The site on this DUF1450 domain-containing protein from Allobacillus poses a problem of mixed chemistry. Its helices and loops set acidic side chains and lysines right beside prolines, leucines and a tyrosine, so an antibody has to cover nonpolar surface without stranding the neighboring charges.

Target sequence: MNPIIEFCVNNIASGSQEAFEKLEKDPSLDVIEYGCTSHCGICASFLFAIVNGEAVMADDPDELVDKVYKHLEENPLF

Starting antibody Fv: VH: EVQLVESGGGLVQPDGSLRLSCAVSGYSIAGFQGWNWIRQAPGKGLEWVASVYSPVYTKYNPSVKGRITISRDDSKNTFYLQMNSLRAEDTAVYYCARLGAAGYEGSMAVWGQGTLVTVSS VL: DIQLTQSPSSLSASVGDRVTITCRASQSLSDYGKNYLNWYQQKPGKAPKLLIYAASNLESGVPSRFSGSGSGTDFTLTISSLQPEDFATYYCQQDYLSPATFGQGTKVEIK

Folding the sequences together gives this model.
């Protein structure tokens, strides 16, 4: 069962595109994009992704990728 | 039941190369989960060497950086440790291990029996 | 790197004794409501065996005489009533920060 990594289309346009593309290349992850519906404050202030339902935030794409992987290491699926 | 079996150990000359294999049975290595190599020099403690979490996400102990590569082949249900430029300090029993009994913690719940690598002096 | 220092380095005890082994980390292993410290048992010529994960959780199949406690930088493995099969070396291990590191080990000998 692959972890689900969700990106907001507006956040991608605002700077998370590189992180989206790097994570999308990992066949062990299900990376999808959706409209931003419940994270408007985060989207305006940070790059972010939703990792299995939890927000992970960063200031740049490389940091975001690192934090997503760190989160997955520390929070495995049931 | 999940089993891990190491192979590929043996005697190697300094500056030589060796590839270790860990064959996994009873569980698919595919997906995001940590597969690890840990080593133990004779009479010494345990040292984490490397982890592979996906075909593109790996981590290394700084002590082995640049000389060792971890990889996995999901189609063979096997992961590997490629060791180059071997030194006497690399002499150890090498264990492969899967993270966590719950499968979701950073602990190492399932271990192979180990394979001995001896770097001749 | 996070260093783990175990105390004592070795001990001798009798069957039935309560044995306590400590592990001290060079920085806190507590974050996100979790303690990133594990305990292993290793017998001569064998692979390590996980006993305790996340400081205090007993691994399935491990006897209930084993328990773990602690937080922050100080952690303890306790064997409430030492048995002959508990002769082994015990290691703590942190999985909080890379590189994962192990303590130097504690050898437990049965008198």

Heavy- and light-chain residues carry the prefixes H: and L:, and target residues carry none. Numbering runs sequentially along each chain rather than following an antibody scheme. None of these antibodies has been made or assayed; all structures and binding effects are computed. Each mutant is built on, and compared with, the best design so far, the parent sequence.

## Mutant 1

H:Tyr53Asp/H:Ser54Val alters two neighbors in CDR-H2, where the tyrosine lies against Glu73 and the serine hydrogen-bonds to Asp26. The pair makes predicted binding weaker. No reliable pose emerges, so new contacts cannot be read, but aspartate would bring a like charge toward Glu73, and valine has no hydroxyl to offer Asp26.

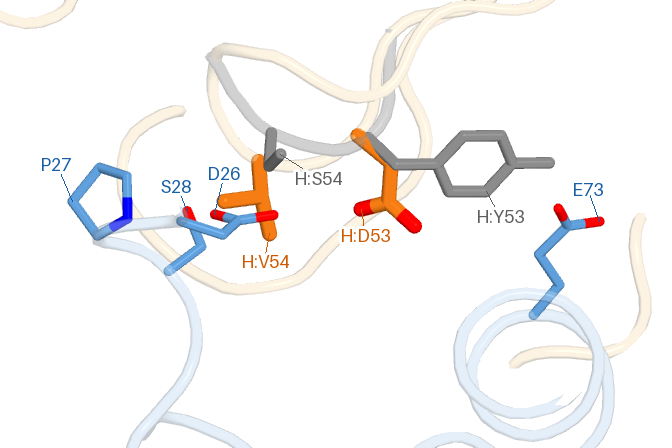
H:Tyr53Asp/H:Ser54Val overlaid on the parent pose near Asp26 and Glu73, with old side chains gray, new ones orange and target residues blue. The close-ups each come from a single predicted structure, whose polar contacts are dashed; the text counts only contacts that most of the models share.

## Mutant 2

H:Ser54His/L:Tyr96Asp replaces the serine bonded to Asp26 and a CDR-L3 tyrosine that makes a backbone hydrogen bond with Lys70. This is predicted to weaken binding to the target. The antibody cannot be placed with confidence. Histidine may be too bulky for the serine's spot, though the light-chain mutation could also be responsible.

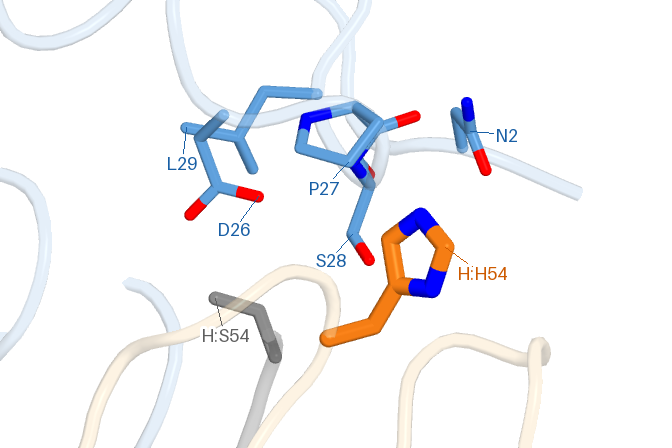
H:Ser54His overlaid on the parent pose beside Asp26, Pro27 and Ser28.

## Mutant 3

H:Tyr53His/L:Lys34Ile changes the ring against Glu73 and a CDR-L1 lysine that grazes Glu74 and Asn75. Put simply, this antibody is expected to stick less tightly. Its pose is uncertain. The smaller ring may cover Glu73 less well, and isoleucine removes a positive charge near an acidic stretch.

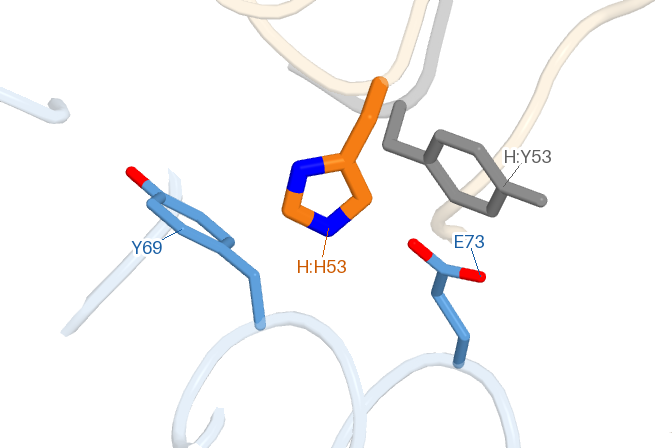
H:Tyr53His overlaid on the parent pose near Tyr69 and Glu73.

## Mutant 4

L:Tyr32Asn/L:Tyr96Leu replaces two light-chain tyrosines, one brushing Glu74 from CDR-L1, the other backbone-bonded to Lys70. Set against the parent sequence, the pair outperforms it in the prediction, and both mutations are carried forward. L:Asn32 has no persistent contact and L:Leu96 only skims Lys70, so the contacts do not explain the gain. Neither ring appears essential.

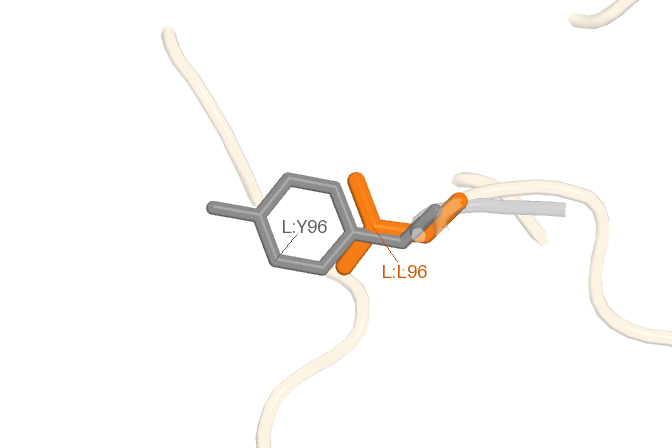
L:Tyr96Leu, with no target residue near enough to be drawn.

## Mutant 5

H:Phe32Val/H:Tyr104Asp changes two aromatics. The CDR-H1 phenylalanine nestles among Pro3, Leu29, Tyr69, Leu72 and Glu73, while the CDR-H3 tyrosine rests against Pro76 and Phe78. In the modelled complex, this mutant binds far less favorably than the parent sequence. No dependable pose remains, plausibly because two nonpolar contacts suffer at once: valine is short, and aspartate is a poor partner for proline and phenylalanine.

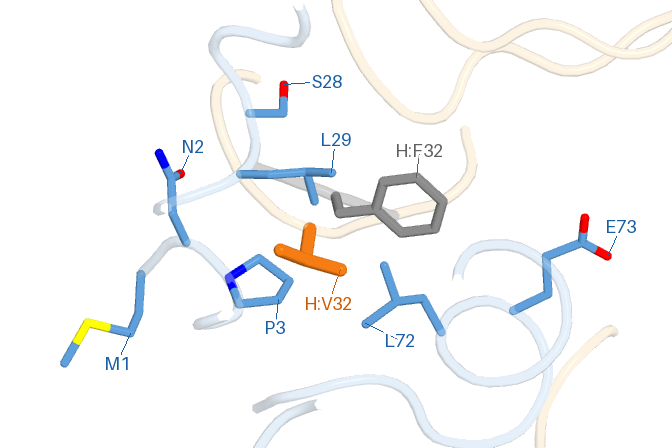
H:Phe32Val overlaid on the parent pose among Pro3, Leu29, Leu72 and Glu73.

## Mutant 6

H:Tyr53Phe/H:Tyr104His removes the hydroxyl from the ring against Glu73 and swaps the ring against Pro76 and Phe78 for an imidazole. The mutant is predicted to be affinity-lowering. H:Phe53 still leans on Glu73, whereas H:His104 loses steady contact with the target. That points toward the smaller, more polar histidine, although the lost hydroxyl may also matter.

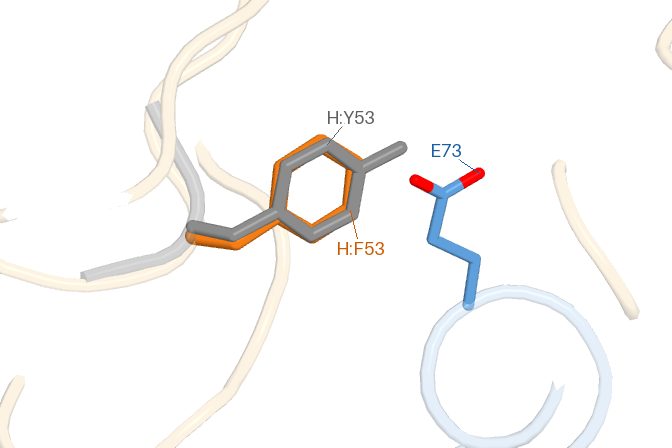
H:Tyr53Phe beside Glu73.

## Mutant 7

H:Tyr57Val/L:Leu97Arg replaces a CDR-H2 tyrosine that lies against Tyr69 and Glu73 and hydrogen-bonds to the latter, along with a CDR-L3 leucine that has no lasting contact. The pair makes computed binding much weaker. No trustworthy pose is found. Valine offers neither the tyrosine's reach nor its hydroxyl, a likely cost, while the arginine's share is unknown.

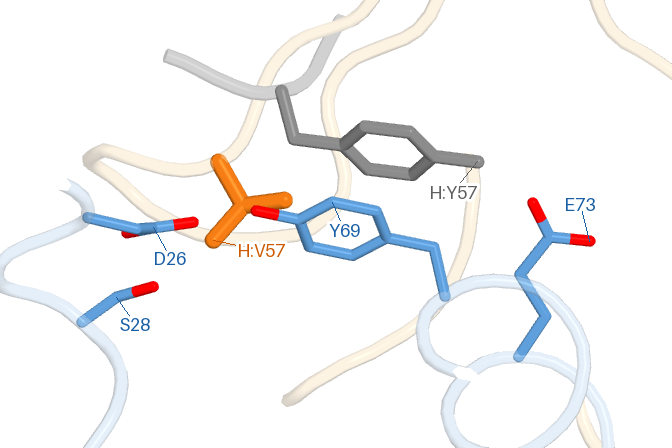
H:Tyr57Val with Asp26, Ser28, Tyr69 and Glu73.

## Mutant 8

H:Gln33Arg/L:Ser98Thr changes a residue in CDR-H1 and another in CDR-L3, neither in steady contact with the target. The pair greatly strengthens predicted binding, and both mutations join the parent sequence.

H:Arg33 only grazes Glu73 and L:Thr98 still makes no lasting contact, but the whole pose shifts. H:Gly34 gains a backbone hydrogen bond with Glu73, and H:Phe32 trades Glu73 for Ser28. H:Tyr57 also lets go of Glu73 and reaches Val65. Added positive charge may suit this acidic surface, yet the benefit seems to come through the reseated interface, and neither mutation can be credited alone.

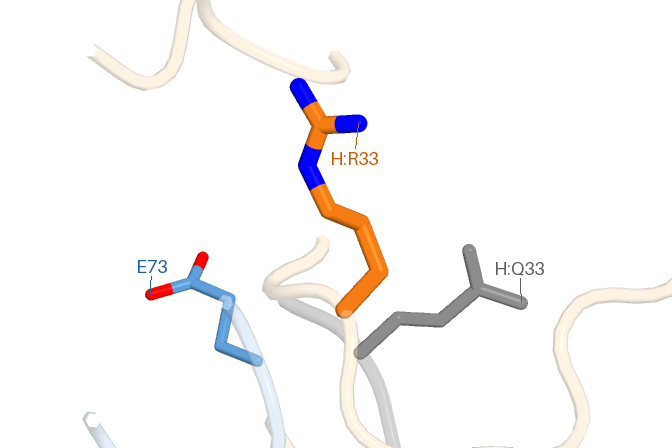
H:Gln33Arg near Glu73, with the previous antibody overlaid on the new pose.

## Mutant 9

H:Phe32Val/L:Ala100Tyr shrinks the ring now touching Pro3, Ser28, Leu29, Tyr69 and Leu72, and enlarges a CDR-L3 alanine with no steady contact. The antibody is expected to hold the target less tightly. H:Val32 keeps only Tyr69 and Leu72, and L:Tyr100 finds no partner. At Glu73, H:Ala101 comes into contact as H:Tyr53 drops away. Valine apparently cannot span from the helix to the loop residues as phenylalanine does.

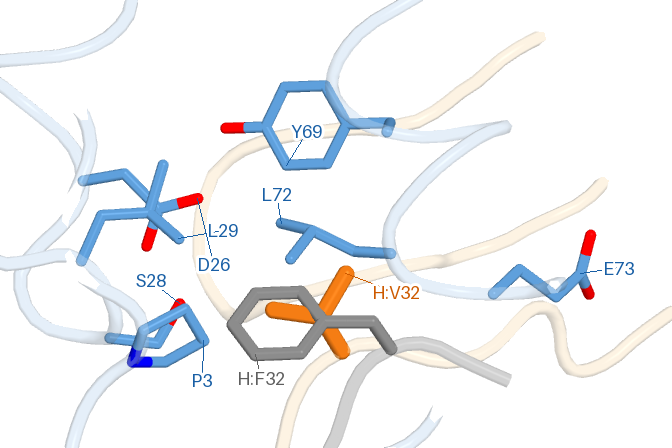
H:Phe32Val among Pro3, Ser28, Leu29, Tyr69 and Leu72.

## Mutant 10

H:Ser54Arg/H:Tyr57Leu replaces the serine bonded to Asp26 and the tyrosine that now lies along Val65, Asp66 and Tyr69, hydrogen-bonding to Asp66. By calculation, the pair falls far short of the parent sequence. The pose is unresolved. Arginine complements aspartate in charge but may not fit where serine does, and leucine cannot supply the bond to Asp66.

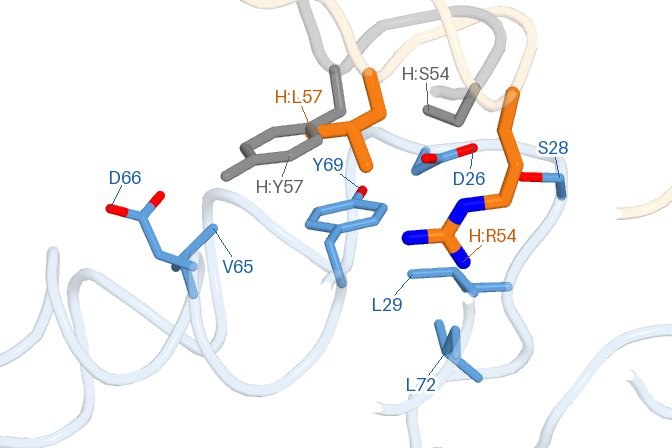
H:Ser54Arg/H:Tyr57Leu overlaid on the parent pose near Asp26, Val65, Asp66 and Tyr69.

## Mutant 11

H:Phe32Val/H:Tyr104Asp returns on the current parent, where the phenylalanine occupies the patch around Leu29 and Leu72 and the tyrosine rests against Pro76. In the model, the mutant binds much less favorably than the parent sequence. Again no credible pose appears, suggesting that the shifted interface still depends on one or both rings.

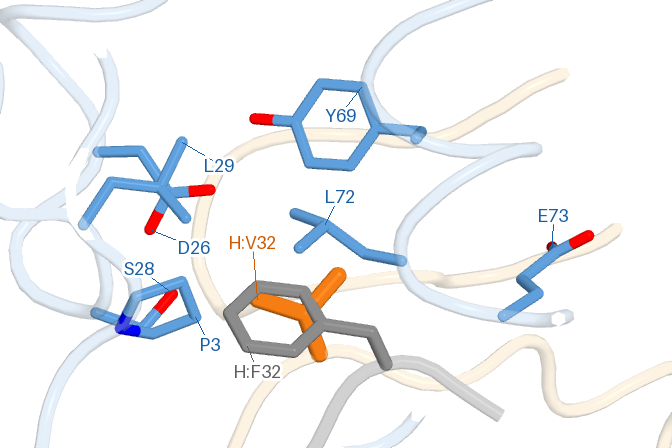
H:Phe32Val with Pro3, Leu29, Tyr69 and Leu72 around it.

## Mutant 12

H:Ser54Phe/H:Gly103Glu changes the serine bonded to Asp26 and a CDR-H3 glycine that brushes Glu74. This mutant is classed as strongly affinity-lowering in the prediction. It has no well-defined pose. Phenylalanine would put nonpolar bulk against Asp26, while glutamate could repel Glu74 and restrict a backbone that glycine leaves flexible.

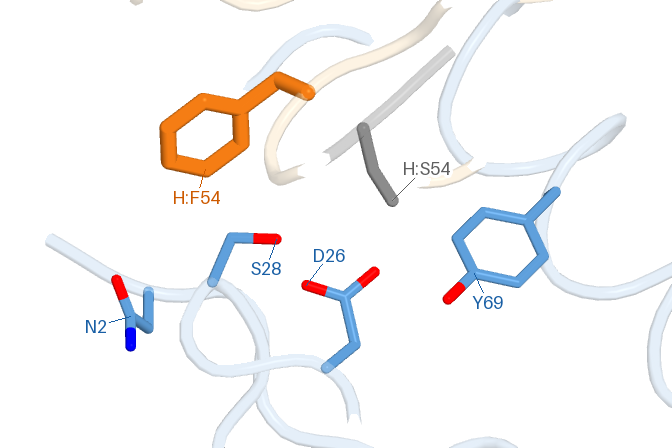
H:Ser54Phe overlaid on the parent pose near Asp26, Ser28 and Tyr69.

## Mutant 13

H:Phe32Val/H:Pro55Asp alters the ring in the Leu29 and Leu72 patch, plus a CDR-H2 proline lying against Pro27 and Ser28. The pair makes predicted binding far weaker. As in mutant 9, H:Val32 retains only Tyr69 and Leu72, and H:Tyr53 loses Glu73. Here H:Asp55 also loses hold of the target. The steeper drop hints that the proline matters, perhaps because aspartate forfeits its nonpolar contact and adds a charge near Asp26.

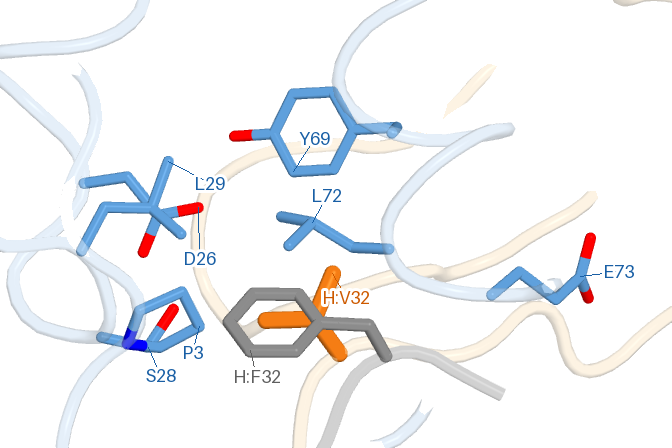
H:Phe32Val near Pro3, Ser28, Leu29, Tyr69 and Leu72.

## Mutant 14

H:Phe32Met/H:Tyr104Met substitutes methionine for both the ring in the Leu29 and Leu72 patch and the ring against Pro76. This is computed to weaken binding sharply. No convincing pose results. Since methionine is also nonpolar, at least one of these positions probably needs the flat, rigid shape of an aromatic.

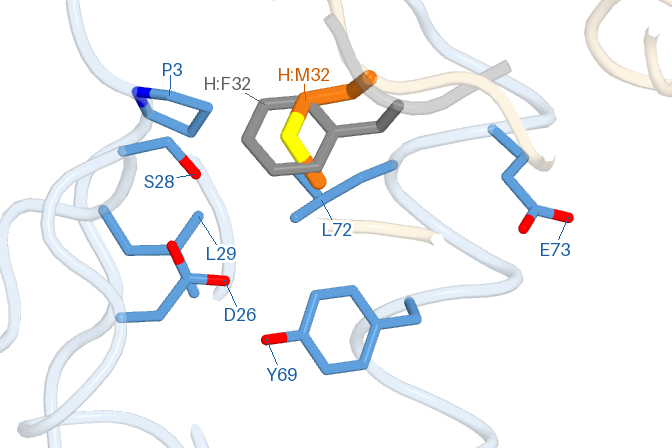
H:Phe32Met among Pro3, Leu29, Tyr69 and Leu72.

## Mutant 15

H:Pro55Met/H:Tyr57Asp replaces the proline against Pro27 and Ser28 and the tyrosine bonded to Asp66. In plain terms, the antibody is predicted to stick far less tightly. Its placement is uncertain. Aspartate would face Asp66 with a like charge and cover little of Val65 or Tyr69, and losing proline may loosen the CDR-H2 turn.

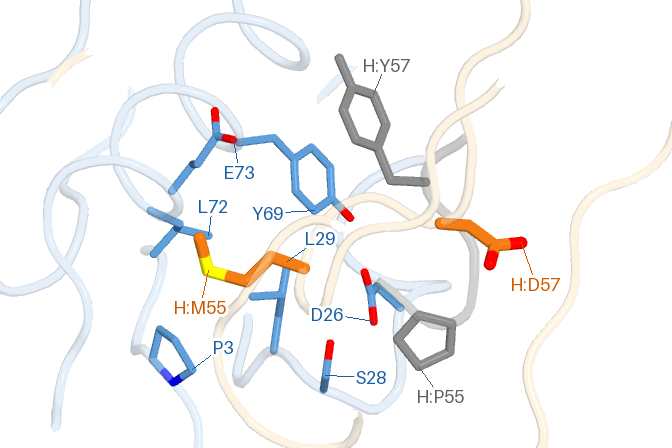
H:Pro55Met/H:Tyr57Asp overlaid on the parent pose near Asp26, Ser28 and Tyr69.

## Mutant 16

H:Tyr53Gln/L:Asp95Tyr changes the ring against Glu73 and a CDR-L3 aspartate that makes a backbone hydrogen bond with Lys70. Compared with the parent sequence, the pair underperforms by a wide predicted margin. No reliable pose is obtained. Glutamine lacks the ring's broad face, and tyrosine, though it could keep a backbone bond, removes a negative charge near Lys70.

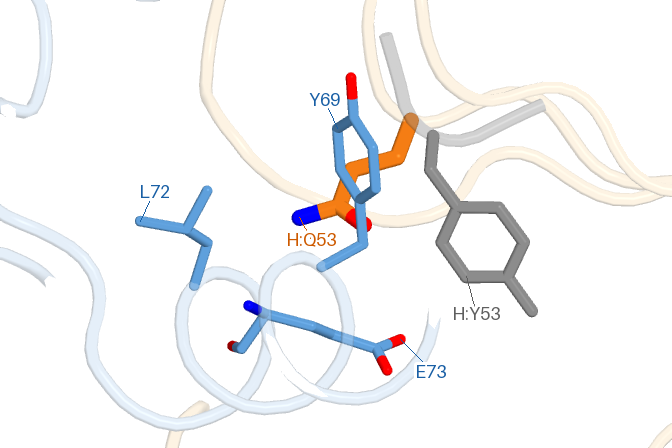
H:Tyr53Gln overlaid on the parent pose near Tyr69, Leu72 and Glu73.

## Mutant 17

H:Tyr53Val/H:Tyr57His replaces both CDR-H2 tyrosines, one against Glu73 and the other along Val65, Asp66 and Tyr69. The modelled mutant binds far less favorably than the parent sequence. The pose cannot be pinned down. Both replacements are shorter, so the loop may no longer reach the helix well.

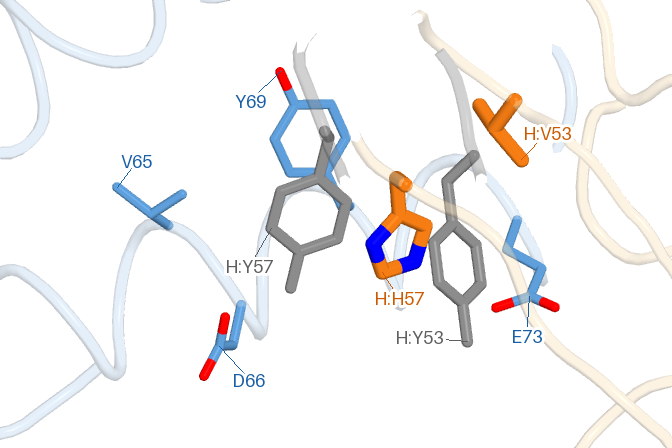
H:Tyr53Val/H:Tyr57His with Val65, Asp66, Tyr69 and Glu73.

## What this target wants

The best design is mutant 8, which carries H:Gln33Arg/L:Tyr32Asn/L:Tyr96Leu/L:Ser98Thr. It is predicted to bind far better than the starting antibody, with moderate confidence in the modelled interface.

Final sequence: VH: EVQLVESGGGLVQPDGSLRLSCAVSGYSIAGFRGWNWIRQAPGKGLEWVASVYSPVYTKYNPSVKGRITISRDDSKNTFYLQMNSLRAEDTAVYYCARLGAAGYEGSMAVWGQGTLVTVSS VL: DIQLTQSPSSLSASVGDRVTITCRASQSLSDNGKNYLNWYQQKPGKAPKLLIYAASNLESGVPSRFSGSGSGTDFTLTISSLQPEDFATYYCQQDLLTPATFGQGTKVEIK

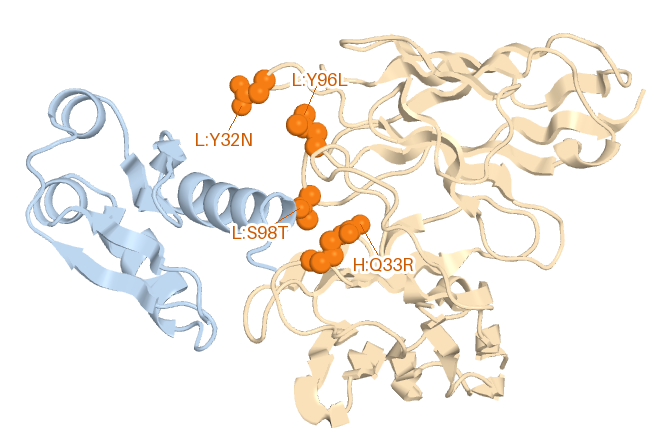
The whole final complex, with the target pale blue, the antibody pale orange and side chains that differ from the start as orange spheres.

The predictions favor an interface carried mainly by heavy-chain aromatics. H:Phe32 spans Pro3, Ser28, Leu29, Tyr69 and Leu72, H:Tyr53 covers Glu73, and H:Tyr104 meets Pro76. H:Tyr57 combines a ring along Val65 and Tyr69 with a hydrogen bond to Asp66. Against the loop from Asp26 to Ser28, compact residues are favored: H:Ser54 for its hydrogen bond, and H:Pro55 and H:Val56 for close nonpolar contact.

Polar partners complete the modelled site. H:Lys59 forms a salt bridge with Asp66, H:Gly34 and L:Asp95 make backbone hydrogen bonds with Glu73 and Lys70 respectively, and L:Tyr36 lies against Lys70 while bonding to Glu74.

The predictions argue against shrinking the heavy-chain rings, swapping them for flexible chains, enlarging H:Ser54, or placing acidic side chains near the target's carboxylates. Because every mutant changes two residues, these preferences are inferences from pairs. Both predicted gains come from peripheral positions, so the favored approach is to keep the aromatic core and vary its surroundings, including positive charge near Glu73.